Client: How does a small helical binder grip a site where aromatic rings on a helix lie beside loops carrying hydroxyl groups and both kinds of charge? My target is a tRNA/rRNA methyltransferase SpoU type domain-containing protein.

Its sequence is: MTNKATIGLTNPKSPSNVGAIMRASGCYQVNSVFYTGSRYGFASKFHTDTKNVSLNIPLSPAESLLDVVPEGASIVCVDLVEGAIPLPEFQHPENAFYIFGPEDGTIEQSVIDNAANVVYIPTIGCMNLAATVNVVLYDRLAKAKVSIASDDLIRTSRDTNNKVKVRS

The starting minibinder, 85 residues long, is: GKLEKKLEEIYNRELGVLIETLTLINGYYMRKLIDLYENGGSREEIEQALEDFKKNTEKAKELFREDLAENYKKAIEEYEEEQNQ

The two are predicted to dock like this:
Amino acid sequence: MTNKATIGLTNPKSPSNVGAIMRASGCYQVNSVFYTGSRYGFASKFHTDTKNVSLNIPLSPAESLLDVVPEGASIVCVDLVEGAIPLPEFQHPENAFYIFGPEDGTIEQSVIDNAANVVYIPTIGCMNLAATVNVVLYDRLAKAKVSIASDDLIRTSRDTNNKVKVRS
Amino acid sequence: GKLEKKLEEIYNRELGVLIETLTLINGYYMRKLIDLYENGGSREEIEQALEDFKKNTEKAKELFREDLAENYKKAIEEYEEEQNQ
Repeated sequence: MTNKATIGLTNPKSPSNVGAIMRASGCYQVNSVFYTGSRYGFASKFHTDTKNVSLNIPLSPAESLLDVVPEGASIVCVDLVEGAIPLPEFQHPENAFYIFGPEDGTIEQSVIDNAANVVYIPTIGCMNLAATVNVVLYDRLAKAKVSIASDDLIRTSRDTNNKVKVRS
Repeated sequence: GKLEKKLEEIYNRELGVLIETLTLINGYYMRKLIDLYENGGSREEIEQALEDFKKNTEKAKELFREDLAENYKKAIEEYEEEQNQ
């Protein structure tokens, strides 16, 4: 209830990445998503709402991500930056504004300099942008003090009602 | 070589973004034309939607070419700097 996550995307390019991030945002109950730059801006006018989990998650342009930091949020930059904290060792703030870099570059130094924390995912090579967002959001969920896990959640969340189950 | 592999990576990434964008444009205008037909859209509205479809398709291709050229230029400059060190 005091746990809030907001996402900032630095000059994203791929409509597929933005779409996947919006679906993830619905699944993880992200409050809103901001993006900078003009590369996705052209494609955004052809974007259609997904029907399932990204309902009413705002996707808004911004001239600078630093201008749209939610009140009380700690900025967490996610990028392969020397000196960053490995994600497994990171403790997520209760109110986080996660900033991610573009598919083909890095977060600018001026944004890094304003971050409360800079984190990275310790894998061999760069991950896809949408995959990176999903990993960070799941890591936040997994480290949360209160779990929403149950068979009832499974039944209400799945798109297909199959009869497959784990057997004892 | 190294430069060839970098240029191929750039090309494949930029082509992927173009295909994604064209897919959105195609779907958007297909739905718009269906809506106009089913809801009694005027000839003028249909003709405008077709013109906008063409214009936005051409714009997507233009952005692709501009992005590709800029990324090729950057990659070549970086390669030349590495060769001079």

Consultant: It has to cover nonpolar surface while finding partners for any polar groups it takes away from water. Here the binder's first two helices face target Phe42 and Phe46, and the first also runs along target Lys13 to Ser16, near Asp104. All the structures and outcomes we discuss are computed, not measured. Each variant is made from the best design so far, the template, and compared with it.

Client: Take Thr21→Trp/Lys59→Gln. Binder Thr21 in the first helix and Lys59 in the second both rest against target Phe42.

Consultant: This variant ranks higher and becomes the template. Trp21 hydrogen-bonds to the backbone of target Lys13 and lies against Pro15, while Gln59 stays on target Phe42. Among other shifts, binder Ala60 meets that ring and binder Asp67 forms a salt bridge with target Arg39. The indole plausibly fills space while offering a hydrogen-bond donor, but neither change can be credited alone.

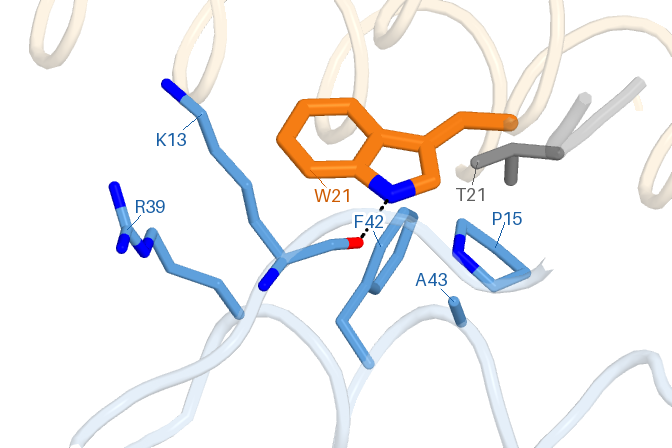
Thr21→Trp, with the old side chain in gray, the new one in orange, and target Lys13, Pro15, Arg39, Phe42 and Ala43 in blue. The close-ups each come from a single predicted structure, whose polar contacts are dashed; the text goes by what most predictions agree on, which may be fewer bonds.

Client: What about Tyr29→Asp/Gln59→Asn? Binder Tyr29, in the first helix, touches target Phe46, and Gln59 touches target Phe42.

Consultant: It ranks lower, so the template stays. Asn59 still reaches target Phe42, which binder Trp21 now touches too, but Asp29 has no lasting partner. A carboxylate is probably a poor substitute for a ring beside phenylalanine, though the shorter side chain at 59 may also matter.

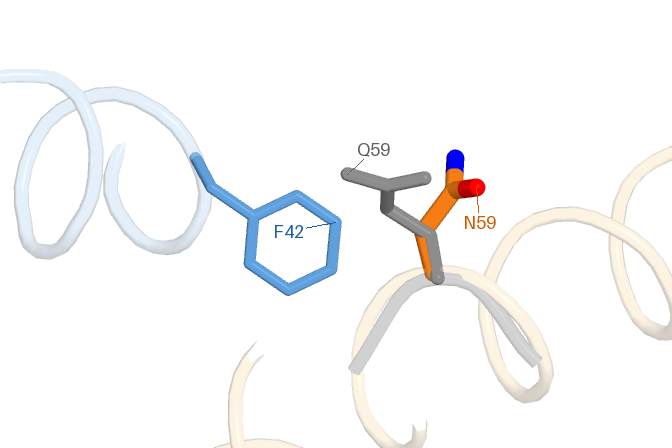
Gln59→Asn, shown with target Phe42.

Client: In the first helix, binder Glu20 hydrogen-bonds to target Ser14 and Ser16, including the Ser16 backbone, and touches Pro15. In the second, Asn71 hydrogen-bonds to target Asp104. How does Glu20→Gly/Asn71→Tyr fare?

Consultant: It is expected to be a weaker binder and is set aside. Gly20 holds nothing on the target, and Tyr71 bonds to target Asn11 instead. Binder Trp21 also loses its backbone hydrogen bond, and binder Asp67 its salt bridge. Giving up the serine bonds is a likely cost, but the two changes cannot be separated.

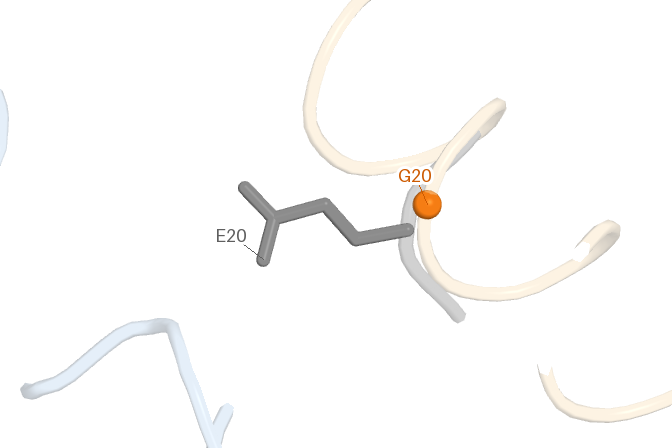
Glu20→Gly, with the old binder laid onto the new pose and no target residue near enough to draw.

Client: And Leu63→Met? That leucine, in the binder's second helix, sits against target Phe42.

Consultant: The variant ranks higher, and Met63 is carried forward. It keeps the contact with target Phe42 and extends to Arg39. Methionine is longer and more flexible than leucine, which may let it lie along both the ring and the arginine's hydrocarbon stem.

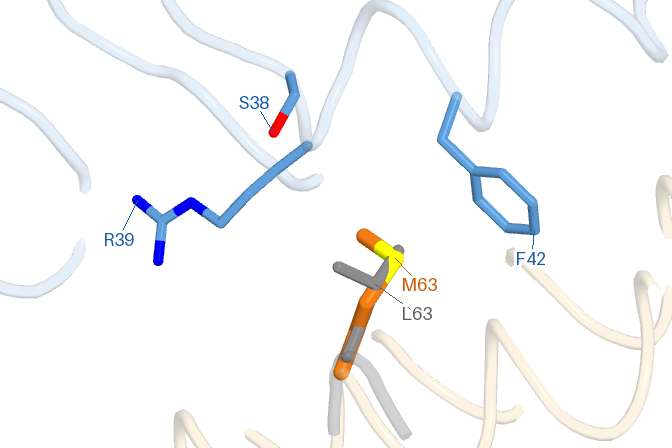
Leu63→Met, with target Ser38, Arg39 and Phe42.

Client: Binder Val17, in the first helix, contacts the target loop at Lys13 and Ser14. What does Val17→Leu do?

Consultant: It ranks far higher and is the new template. Leu17 spans target Lys13 and Glu103. Nearby, binder Glu14, Glu20 and Trp21 settle against target Asp104, Ser14 and Lys13 respectively, although some contact with target Pro15 goes, as does a hydrogen bond from binder Asn71. Charged residues have nonpolar stems, and leucine's extra reach probably covers them better. It also generally suits a helix better than valine does.

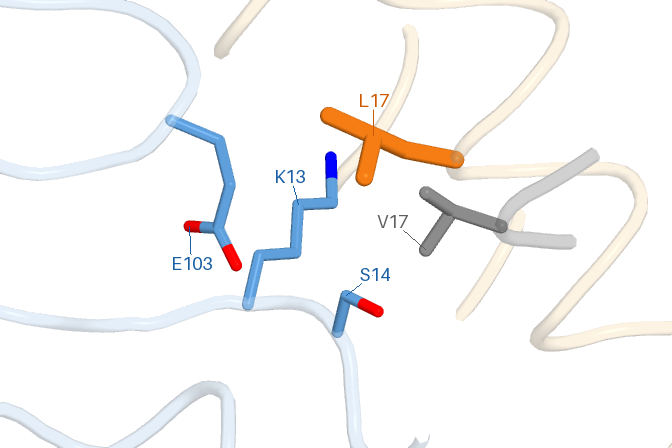
Val17→Leu, with target Lys13, Ser14 and Glu103.

Client: Suppose the only change is Glu20→Arg, at the glutamate that bonds to target Ser14 and Ser16.

Consultant: That ranks lower, and Glu20 stays. Arg20 finds no stable hold on the target. A carboxylate accepts hydrogen bonds from hydroxyls and backbone NH groups, whereas arginine is a donor, so it likely cannot fill the same role.

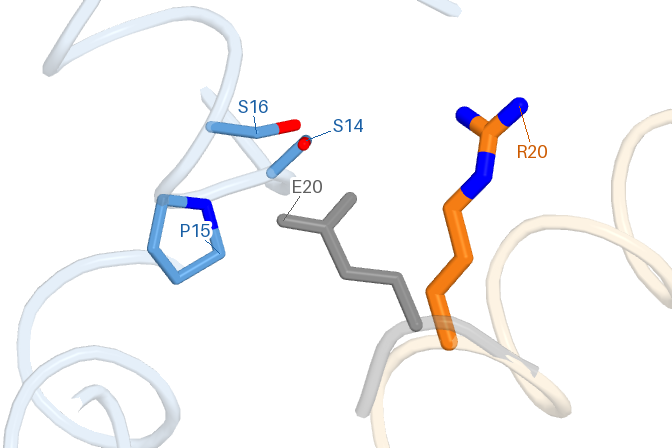
Glu20→Arg, with target Ser14, Pro15 and Ser16.

Client: Binder Glu14, in the first helix, forms a salt bridge with target Lys13 but also lies against the like-charged Asp104. What happens with Glu14→His?

Consultant: The variant is expected to be a far weaker binder, so it is not kept. His14 touches and hydrogen-bonds to target Asp104, but the salt bridge is gone. Pairing with the lysine seems to be worth more than relieving the repulsion between the acids.

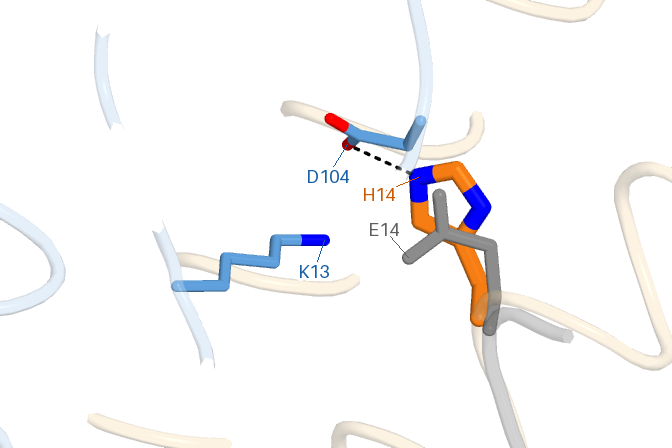
Glu14→His, with target Lys13 and Asp104.

Client: Consider Phe64→Asn/Asn71→Ile, both in the second helix. Binder Phe64 only grazes target Lys13, and Asn71 now bonds to the backbone of target Asp104.

Consultant: It ranks about level, and the template is unchanged. Asn64 likewise just brushes target Lys13, Ile71 leans on target Asp104, and binder Leu17 loses touch with target Glu103. Both positions may be tolerant, although opposing effects could also cancel.

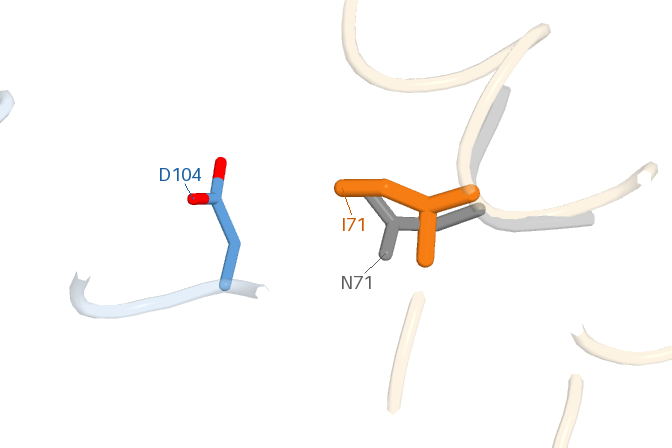
Asn71→Ile, shown with target Asp104.

Client: How about Ile25→Val? This isoleucine in the binder's first helix touches both target Phe42 and Phe46.

Consultant: Valine ranks lower, so isoleucine remains. Val25 reaches only target Phe46, and binder Ala60 and Met63 also come away from target Phe42. Removing a single carbon appears to loosen the packing of both helices around that ring.

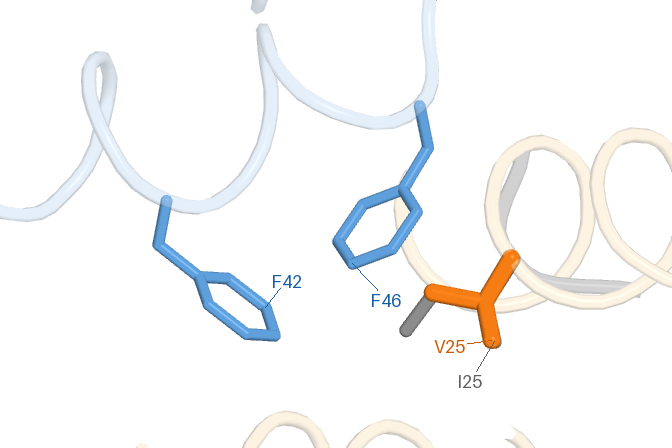
Ile25→Val, with target Phe42 and Phe46.

Client: In the first helix, binder Arg13 rests on target Asp104, and Leu24 on target Pro15, Phe46 and His47. What comes of Arg13→His/Leu24→Tyr?

Consultant: Predicted binding is essentially unchanged, and neither change is adopted. His13 touches target Glu103 and Asp104 and bonds to the Glu103 backbone, while binder Leu17 loses its contact there. Tyr24 keeps the same partners as leucine. The variant may simply exchange contacts of similar worth.

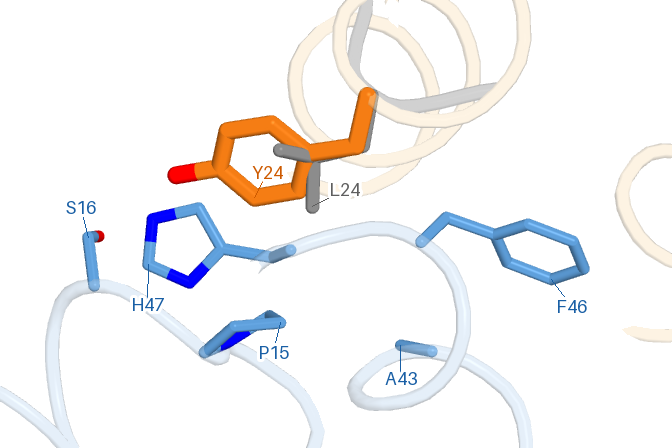
Leu24→Tyr, with target Pro15, Ser16, Ala43, Phe46 and His47.

Client: And Glu20→Ile/Met63→Val? Binder Glu20 bonds to the target serines, and Met63 lies across target Arg39 and Phe42.

Consultant: This pair ranks lower and is dropped. Ile20 only skims target Ser14. Val63 keeps target Arg39 but not Phe42, which binder Ala60 also loses. An isoleucine side chain cannot hydrogen-bond and valine has less reach than methionine, so either change, or both, could be responsible.

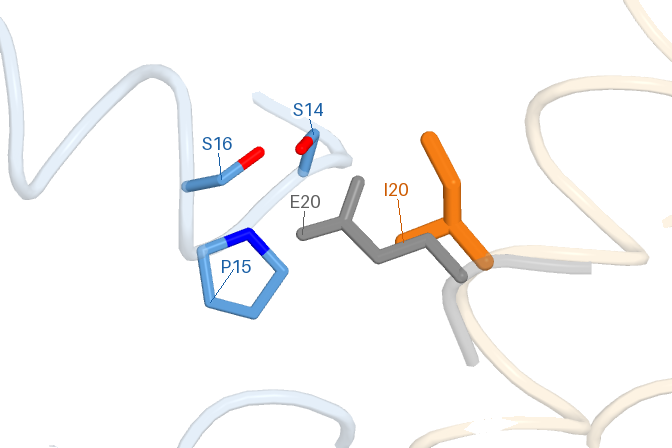
Glu20→Ile, with target Ser14, Pro15 and Ser16.

Client: Binder Arg31, in the first helix, makes glancing contact with target Phe46 and Thr48. Where does Arg31→Thr rank?

Consultant: About the same as the template, which is retained. Thr31 has no persistent contact with the target, suggesting that the arginine's light touch contributes little.

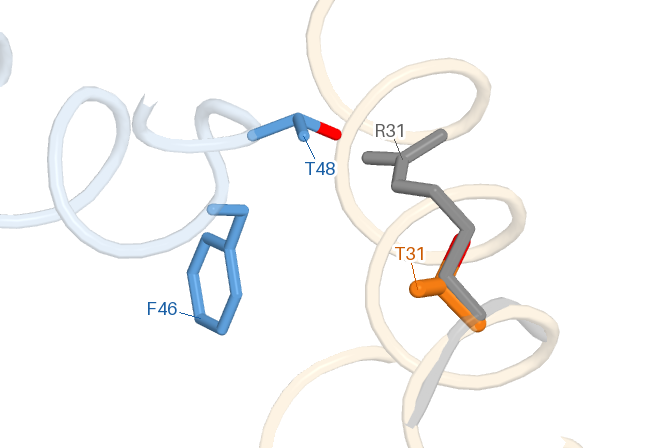
Arg31→Thr, with target Phe46 and Thr48.

Client: What of Glu14→Trp, replacing the glutamate that pairs with target Lys13 beside Asp104?

Consultant: A weaker binder is expected, and the template stands. Trp14 makes only faint contact with target Lys13. Binder Leu17 shifts from target Glu103 to Ser14, binder Phe64 meets target Lys13, and binder Ile25 leaves target Phe42. Bulk apparently does not make up for the missing charge pair.

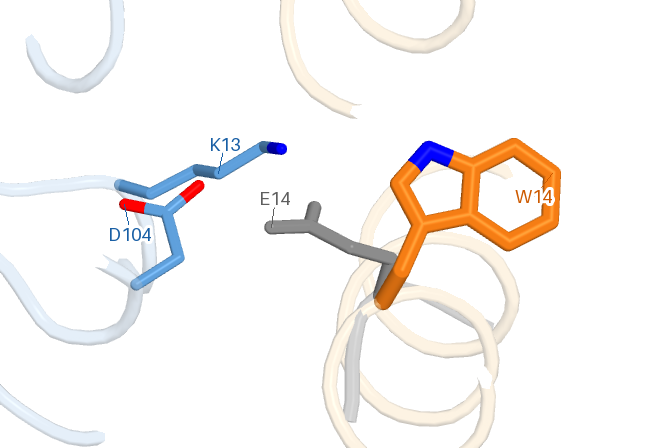
Glu14→Trp, with target Lys13 and Asp104.

Client: Glu14→Lys reverses the charge at that same spot, next to target Lys13 and Asp104. How does it compare?

Consultant: It ranks far lower and is not carried forward. The prediction gives no reliable placement for this variant, so its contacts cannot be read. Plausibly, attraction to target Lys13 turns into repulsion. Every replacement here removes the negative charge, though the contacts do not explain why tryptophan costs less than histidine.

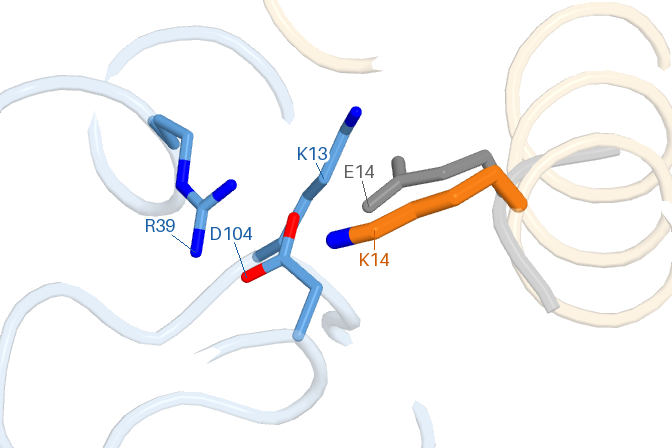
Glu14→Lys, with the variant laid onto the earlier design's pose, alongside target Lys13, Arg39 and Asp104.

Client: Glu20→Asp keeps the charge and shortens the side chain that bonds to target Ser14 and Ser16. What is the result?

Consultant: It is expected to be a much weaker binder, so glutamate is kept. Asp20 scarcely reaches either serine, and the hydrogen bonds disappear. The position seems to need a carboxylate held at glutamate's length. Why aspartate fares even worse than arginine is not evident from the contacts.

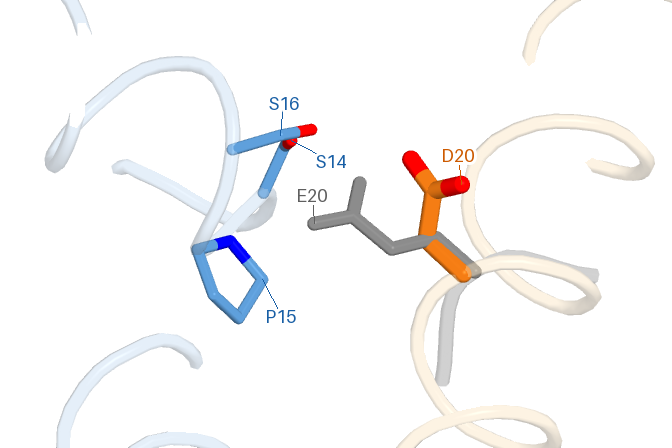
Glu20→Asp, with target Ser14, Pro15 and Ser16.

Client: Which design comes out best overall?

Consultant: The one carrying Val17→Leu/Thr21→Trp/Lys59→Gln/Leu63→Met. It ranks far higher than the starting design, and its interface is predicted with confidence.

Its sequence is: GKLEKKLEEIYNRELGLLIEWLTLINGYYMRKLIDLYENGGSREEIEQALEDFKKNTEQAKEMFREDLAENYKKAIEEYEEEQNQ

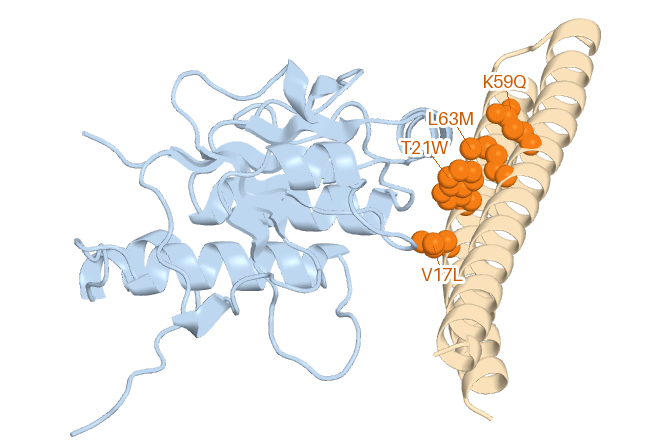
The whole final complex, with the target in pale blue, the binder in pale orange and the side chains that differ from the start as orange spheres.

Client: So what does this target want from a binder?

Consultant: On the polar side, the predictions favor glutamate at binder position 14, paired with target Lys13, and at 20, reaching target Ser14 and Ser16. Between them they favor leucine at 17, spanning target Lys13 and Glu103. Binder Asp67 adds modelled salt bridges to target Lys13 and Arg39, though no variant probes it.

Around target Phe42 and Phe46, they favor nonpolar side chains with enough reach: isoleucine at binder position 25 and methionine at 63. Binder Trp21, which in the final model stretches from target Lys13 to Arg39, Phe42 and Ala43, is supported only by a paired change, as are binder Gln59 and Tyr29. Binder position 31 looks tolerant, and so, less certainly, do 13, 24, 64 and 71.

The predictions argue against removing or reversing the charge at binder positions 14 and 20, and against shortening the side chain at 20 or 25, even when its chemistry stays the same.